# Side-chain edits in a minibinder against a phasin domain-containing protein

The target is a phasin domain-containing protein from Cyanophyceae.

Target sequence: MPKKSKDIKHQIEKTLHTVADVAQEQYQKNIKKAHKTVDKQVDVVRDRLEEFDSWAVESVNEALENVEKNLEKQVSKTVSRIQKAAQKVAKSALDKLK

Starting binder: SEERKAELEARIIELQEQNLALLEEMKAINDQDVEVEDPSLSPGGQQAVNVSRLIDSVNAFARTGDRIESNLDRIADLLEELAAA

Predicted structure:
Amino acid sequence: MPKKSKDIKHQIEKTLHTVADVAQEQYQKNIKKAHKTVDKQVDVVRDRLEEFDSWAVESVNEALENVEKNLEKQVSKTVSRIQKAAQKVAKSALDKLK
Amino acid sequence: SEERKAELEARIIELQEQNLALLEEMKAINDQDVEVEDPSLSPGGQQAVNVSRLIDSVNAFARTGDRIESNLDRIADLLEELAAA
């Protein structure tokens, strides 16, 4: 088992890149999914307008838009915290092990 | 000491393996279909359930992300300890 210290640093860097890349990919995927799902819900409410009071339809659509904004904020915050933590590890691995 | 360094390295590797597993969990959460039809629901009822499932999915995503972040913070702490050892 050669060069444990160099092996662990390389493995940390490789896994860190994987974590950062996958987290960003899943962020893009989640945002796209949230937009699509909420847009479909708004379309259904709009298509059923003749069956509902227009005030009730407007209230539901506003609530859906607020839900969408909150979900986007939550997902963005989660991924930003992962990326920030990954940067902390990268700095520690590069600066402390040398 | 060399045994302390090996212990720290083993703990870091374990946390890395946990994070790889958490990334797979995150992918599985995002792959889950939130639009599951229930013919006993009205169209409005079905849409409310779909939105609720989306919210649950995002919350699960956030919880998984919190665990990944926590493990990264622990890895950073262990790296500082390893450098001092």
């Amino acid at each position: 088992m050669p060069k444990k210290s160099k092996d662990i640093k390389h493995q940390i860097e490789k896994t860190l890149h994987t974590v950062a890349d996958v987290a960003q990919e899943q962020y893009q995927k989640n945002i796209k999914k949230a937009h699509k799902t909420v847009d479909k819900q708004v379309d259904v409410v709009r298509d059923r307008l003749e069956e509902f009071d227009s005030w009730a339809v407007e209230s539901v659509n506003e609530a859906l838009e607020n839900v969408e904004k909150n979900l986007e904020k939550q997902v963005s915050k989660t991924v930003s915290r992962i990326q920030k933590a990954a940067q902390k590890v990268a700095k520690s691995a590069l600066d402390k092990l040398k | 000491s060399e045994e302390r360094k090996a212990e720290l390295e083993a703990r870091i590797i374990e946390l890395q393996e946990q994070n790889l597993a958490l990334l797979e969990e995150m992918k599985a959460i995002n792959d889950q279909d939130v639009e599951v039809e229930d013919p006993s629901l009205s169209p409005g009822g079905q849409q409310a359930v779909n939105v609720s499932r989306l919210i649950d999915s995002v919350n699960a995503f956030a919880r998984t992300g919190d665990r990944i972040e926590s493990n990264l913070d622990r890895i950073a702490d262990l790296l500082e300890e390893l450098a001092a050892a």

All structures and binding effects described here are predicted by computation, and none has been measured.

## Pro43→Ala

Pro43→Ala is predicted to be tolerated, with no clear gain. Proline and alanine both merely graze target Arg48 from the binder's second helix, and the starting binder remains the working design.

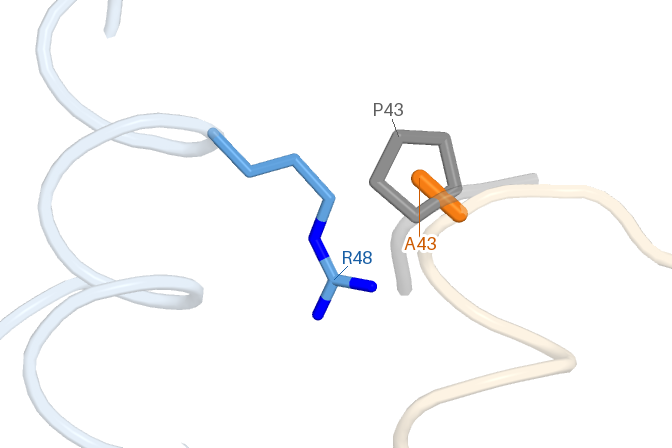
Pro43→Ala beside target Arg48, with the old side chain gray, the new one orange and the target blue. Dashes in these pictures mark polar contacts in a single prediction; only those that persist from model to model count as bonds in the text.

## Glu69→Lys

Glu69→Lys is computed to be strongly unfavorable. Binder Glu69, in the second helix, lies against target Arg81 and forms a salt bridge with it. The mutant cannot be placed reliably on the target, probably because lysine turns that attraction into repulsion.

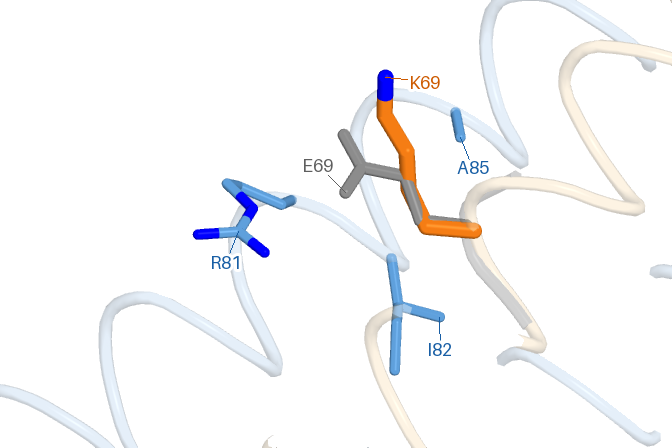
Glu69→Lys, overlaid on the earlier pose, with target Arg81, Ile82 and Ala85.

## Asn59→Glu + Ala76→Met

With Asn59→Glu + Ala76→Met, the modelled interaction gets much weaker and no dependable complex emerges. In the second helix, Asn59 hydrogen-bonds to target Gln74, while Ala76 sits against target Lys88 and Val89. Either the lost amide or the added bulk could be responsible.

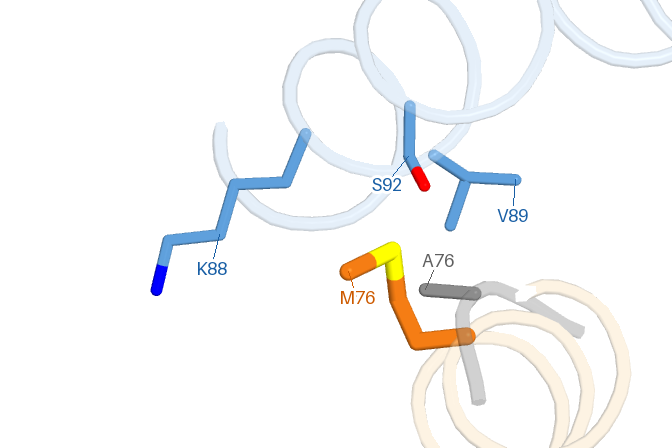
Ala76→Met with target Lys88, Val89 and Ser92.

## Asn30→Thr + Leu72→Trp

Asn30→Thr + Leu72→Trp is predicted to be severely damaging, leaving the binding geometry uncertain. Binder Asn30, in the first helix, hydrogen-bonds to the target's Gln26 and Asn30, which threonine may not reach. In the second helix, Leu72 fits against target Ala85, Ala86 and Val89, where tryptophan may be too large.

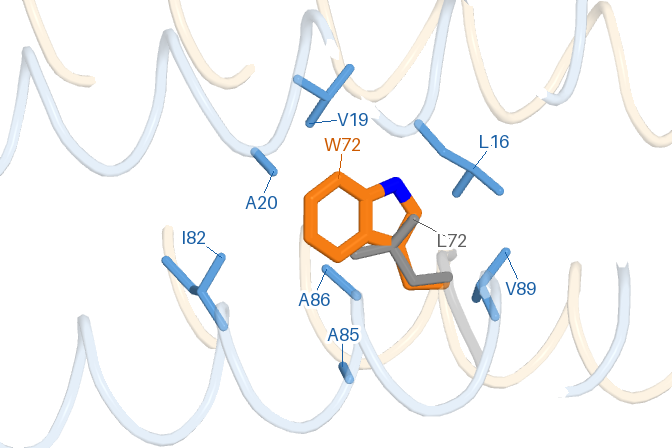
Leu72→Trp with target residues including Ala85, Ala86 and Val89.

## Glu35→Ile + Gln47→Tyr

Glu35→Ile + Gln47→Tyr is predicted to be advantageous, and both edits enter the working design. In the binder's loop, position 35 trades a salt bridge with target Lys40 for nonpolar contact with Thr37 and Lys40. Threonine's methyl group and lysine's hydrocarbon stem can both suit isoleucine.

In the second helix, Gln47 rests against target Gln41 and Val44, whereas tyrosine only brushes Gln41 and Val45. This suggests that the loop supplies the gain, but neither edit is tested alone.

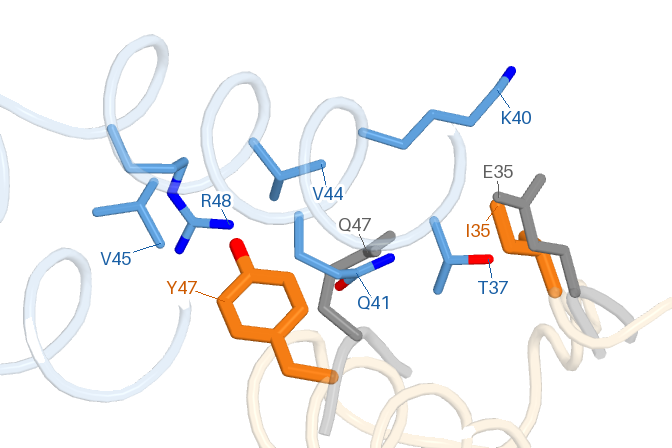
Glu35→Ile + Gln47→Tyr with target Thr37, Lys40, Gln41, Val44 and Val45.

## Ile55→Trp + Ala76→Ile

The pair Ile55→Trp + Ala76→Ile is computed to be highly unfavorable, with no trustworthy bound structure. Binder Ile55 meets target Leu71, and binder Ala76 meets target Val89. Both replacements are hydrophobic but larger, so crowding at either site is plausible.

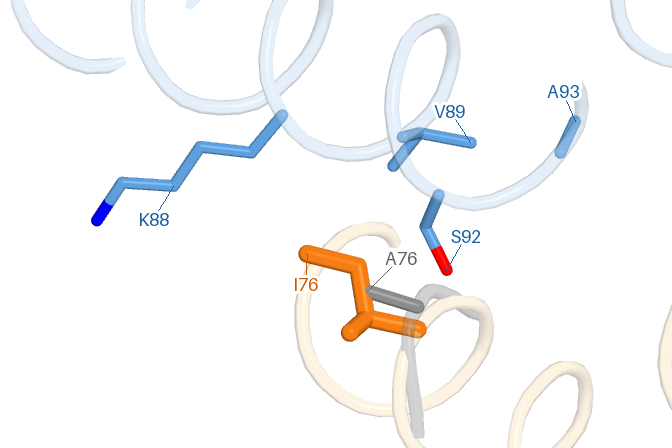
Ala76→Ile with target Lys88, Val89, Ser92 and Ala93.

## Ile29→Glu + Ala83→Leu

Ile29→Glu + Ala83→Leu leaves the modelled interaction about the same and is not kept. Position 29, in the first helix, loses its backbone hydrogen bond to target Lys33. Near the binder's C-terminus, leucine retains alanine's contact with target Lys96 and adds Leu97. The effects may cancel, or both may be small.

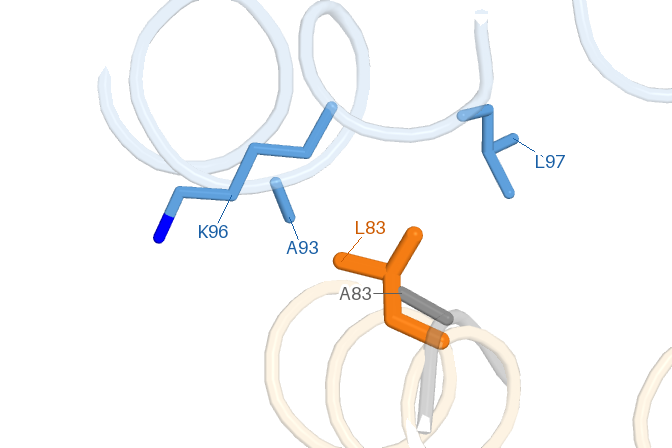
Ala83→Leu with target Ala93, Lys96 and Leu97.

## Phe61→Ala

Phe61→Ala is predicted to be very damaging. From the middle of the second helix, Phe61 spans target Gln26, Val75, Thr78 and Val79. With only a methyl group there, the binder has no well-defined placement, suggesting that the ring is an anchor.

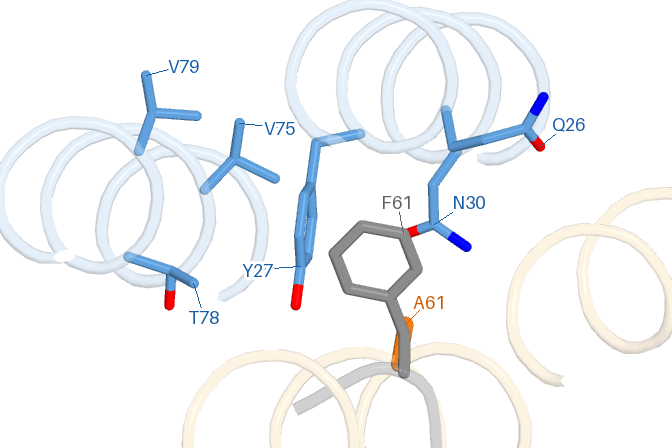
Phe61→Ala with target Gln26, Val75, Thr78 and Val79.

## Asn50→Tyr + Phe61→Gln

The modelled interaction gets far weaker with Asn50→Tyr + Phe61→Gln, and the new contacts are unresolved. Glutamine puts a polar amide where the ring meets the target's valines, a likely cost. Enlarging binder Asn50, which touches target Gln41 from the same helix, may also contribute.

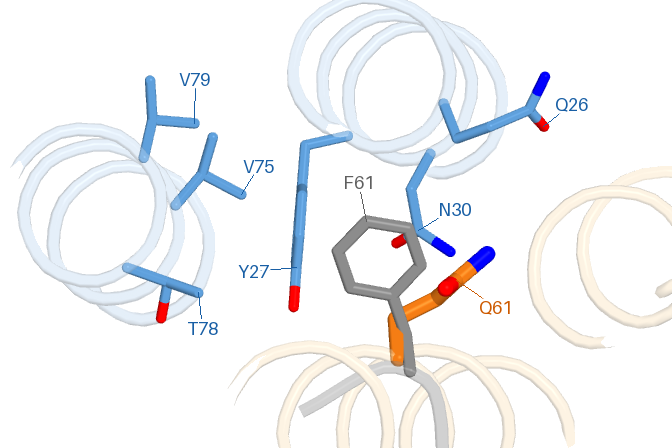
Phe61→Gln with target Gln26, Val75, Thr78 and Val79.

## Phe61→Trp

Phe61→Trp is computed to be strongly unfavorable. Tryptophan keeps the same partners, but binder Leu20, Met26 and Val58 lose contact with target Thr15, Gln26 and Val75, respectively. The larger ring may push neighboring surfaces apart, so this site seems to select for size as well as hydrophobicity.

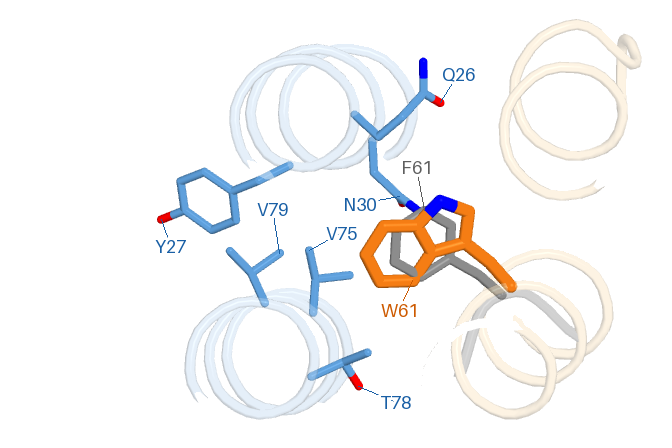
Phe61→Trp with target Gln26, Val75, Thr78 and Val79.

## Leu23→Phe + Met26→Val

Leu23→Phe + Met26→Val, both in the first helix, is predicted to be highly damaging. Position 23 still meets target Thr18, Val19 and Val22, and position 26 still meets target Gln26, so these contacts do not explain the result. Lost hydrogen bonds from binder Asn30 to the target's Gln26 backbone, and from binder Gln32 to target Lys33, may matter.

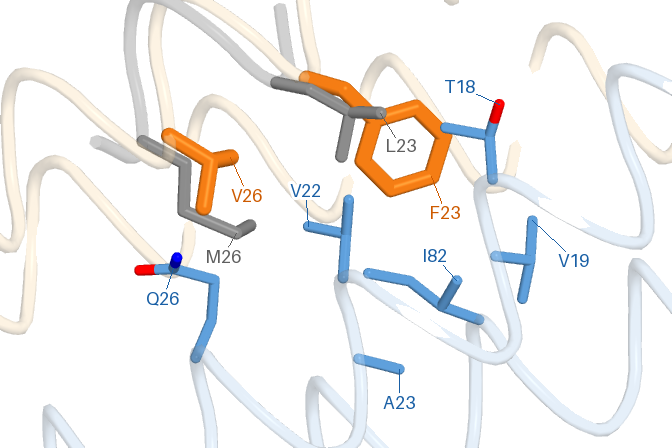
Leu23→Phe + Met26→Val with target Thr18, Val19, Val22 and Gln26.

## Leu72→Phe

Leu72→Phe makes the modelled interaction much weaker. The ring keeps leucine's contacts with target Ala85, Ala86 and Val89 and also reaches Leu16 and Val19, while binder Gln32 loses its backbone hydrogen bond to target Lys33. Touching more residues need not mean fitting better, and this site may be too tight for an aromatic ring.

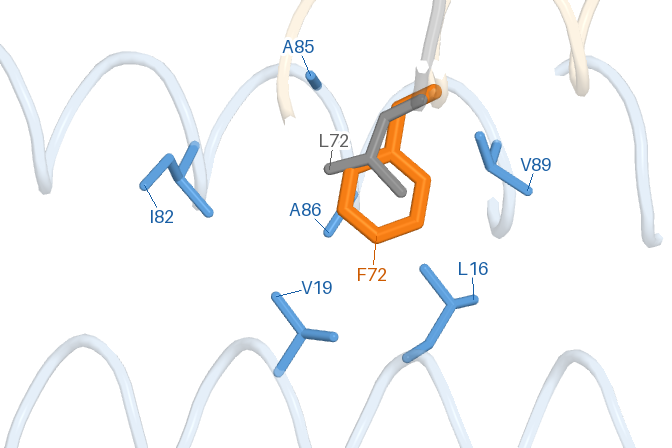
Leu72→Phe with target Leu16, Val19, Ala85, Ala86 and Val89.

## Tyr47→Val

Tyr47→Val is computed to be favorable and joins the working design. Where tyrosine makes only glancing contact, valine settles against target Gln41 and Val44, and nearby binder Val51 gains contact with target Val67. A compact side chain probably lets this part of the helix sit closer.

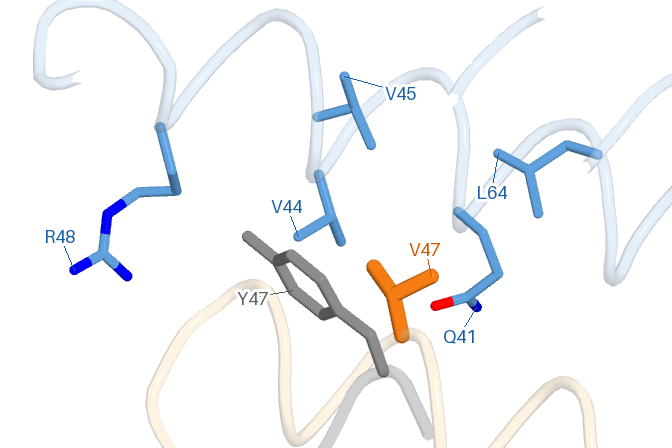
Tyr47→Val with target Gln41, Val44 and Val45.

## Ile68→Trp

Ile68→Trp is predicted to be severely damaging and yields no reliable complex. Binder Ile68, in the second helix, makes a hydrophobic contact with target Ile82. That space may not admit a broad, rigid indole ring.

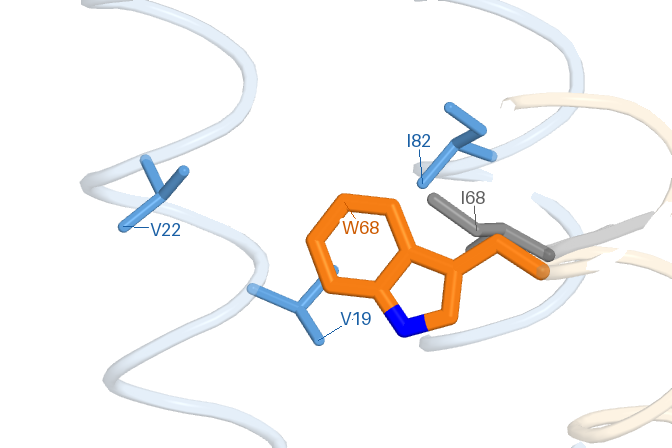
Ile68→Trp with target Val19, Val22 and Ile82.

## Ile68→Glu

With Ile68→Glu, the modelled interaction gets far weaker, and the binder's placement is again uncertain. Burying a carboxylate against target Ile82 would cost it its hydration. Together, the two mutants suggest that this position needs a moderately sized nonpolar side chain.

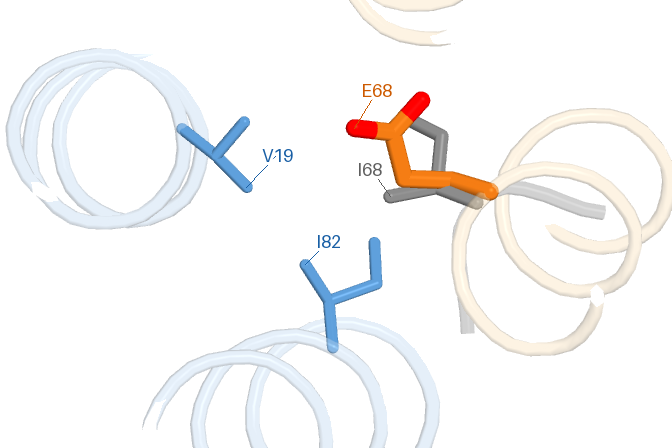
Ile68→Glu with target Val19 and Ile82.

## Ala83→Tyr

Ala83→Tyr is computed to be very unfavorable. Tyrosine retains the contact with target Lys96, but binder Leu82 loses target Leu97, while binder Glu80 gains a hydrogen bond to target Ser92. The ring may displace the helix end, though these modest changes hardly explain so large a penalty.

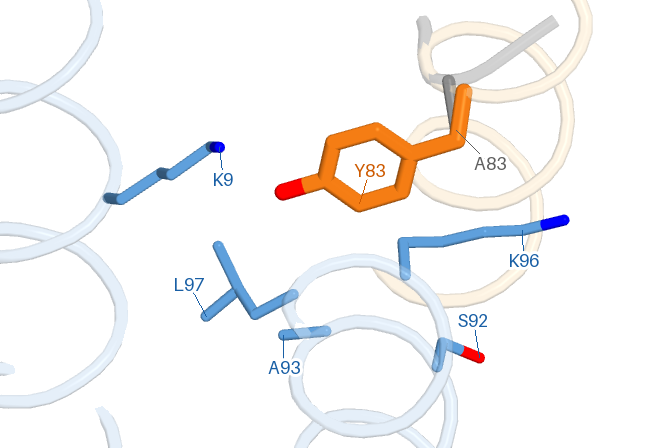
Ala83→Tyr with target Ser92, Lys96 and Leu97.

## Pro43→Ala with Ile35 and Val47 present

Pro43→Ala is now predicted to be advantageous and is carried forward. Proline contacts only target Arg48, whereas alanine also reaches Glu51 and Phe52 and makes a backbone hydrogen bond to Glu51. The backbone of binder Leu41 gains a hydrogen bond to target Arg48.

Unlike proline, alanine has a backbone NH to donate, which may help here. The same edit is neutral in the starting binder, so its value appears to depend on the changes at positions 35 and 47.

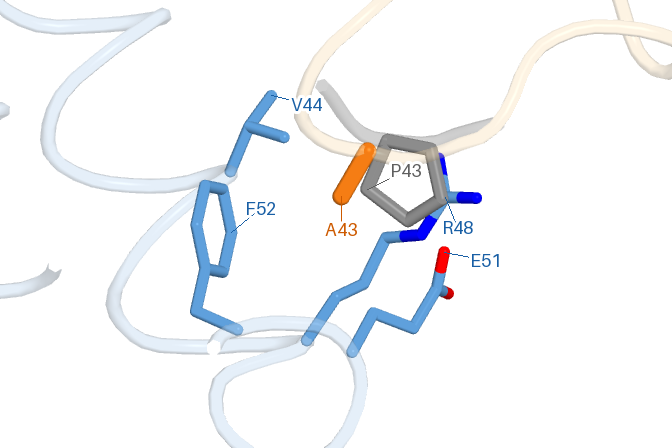
Pro43→Ala with target Val44, Arg48, Glu51 and Phe52.

## Leu23→Tyr + Ile35→Thr

Leu23→Tyr + Ile35→Thr is predicted to be tolerated, but brings no gain and is not kept. Tyrosine retains target Thr18 and Val22 while exchanging Val19 for Asp21, and threonine only skims target Thr37 and Lys40. An aromatic ring at binder position 23 can therefore be accommodated, at least in this combination.

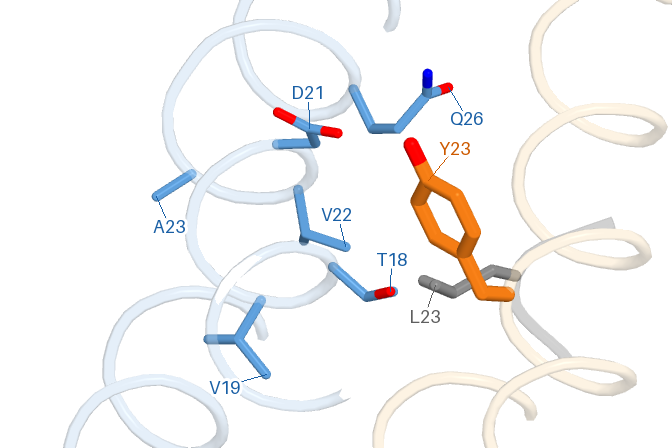
Leu23→Tyr with target Thr18, Val19, Asp21 and Val22.

## Val58→Thr + Leu79→Ile

The modelled interaction gets stronger with Val58→Thr + Leu79→Ile, and both second-helix edits are kept. Threonine retains target Leu71 but gives up Gln74 and Val75. Isoleucine, like leucine, meets target Ile12, Ser92, Ala93 and Leu97. The contacts do not explain the gain, and neither edit can be credited alone.

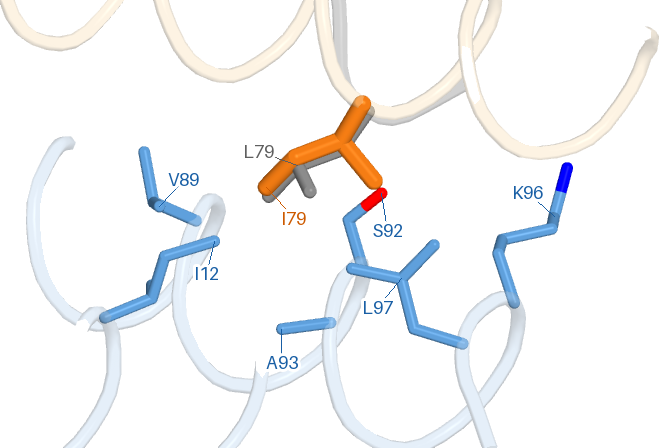
Leu79→Ile with target Ile12, Ser92, Ala93 and Leu97.

## The resulting design

The best design in the series carries Glu35→Ile + Pro43→Ala + Gln47→Val + Val58→Thr + Leu79→Ile, and is computed to be far more favorable than the starting binder.

Final sequence: SEERKAELEARIIELQEQNLALLEEMKAINDQDVIVEDPSLSAGGQVAVNVSRLIDSTNAFARTGDRIESNLDRIADLIEELAAA

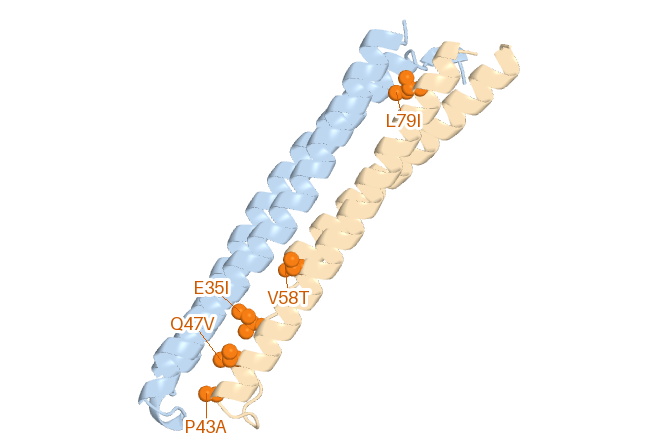
The final complex, with the target pale blue, the binder pale orange and side chains that differ from the start as orange spheres.

## What this target wants from a binder

The predictions favor a closely fitted hydrophobic face on the binder's second helix. Phe61 sits against target Val75 and Val79, Ile68 against target Ile82, and Leu72 against target Ala85, Ala86 and Val89. Every replacement tried at these positions is strongly disfavored, including larger aromatics. Beside this face, the predictions favor an acidic residue at binder position 69, opposite target Arg81, and argue against a positive one.

Around the binder's loop and the start of its second helix, the favored set is nonpolar and fairly compact: Ile35, Ala43 and Val47. Thr58 and Ile79 are favored as a pair, and tyrosine at position 83 is best avoided. Keeping the binder's hydrogen-bonding Asn30 and Asn59, along with Met26, Ile55 and the small Ala76, also looks prudent, although that evidence comes only from paired edits.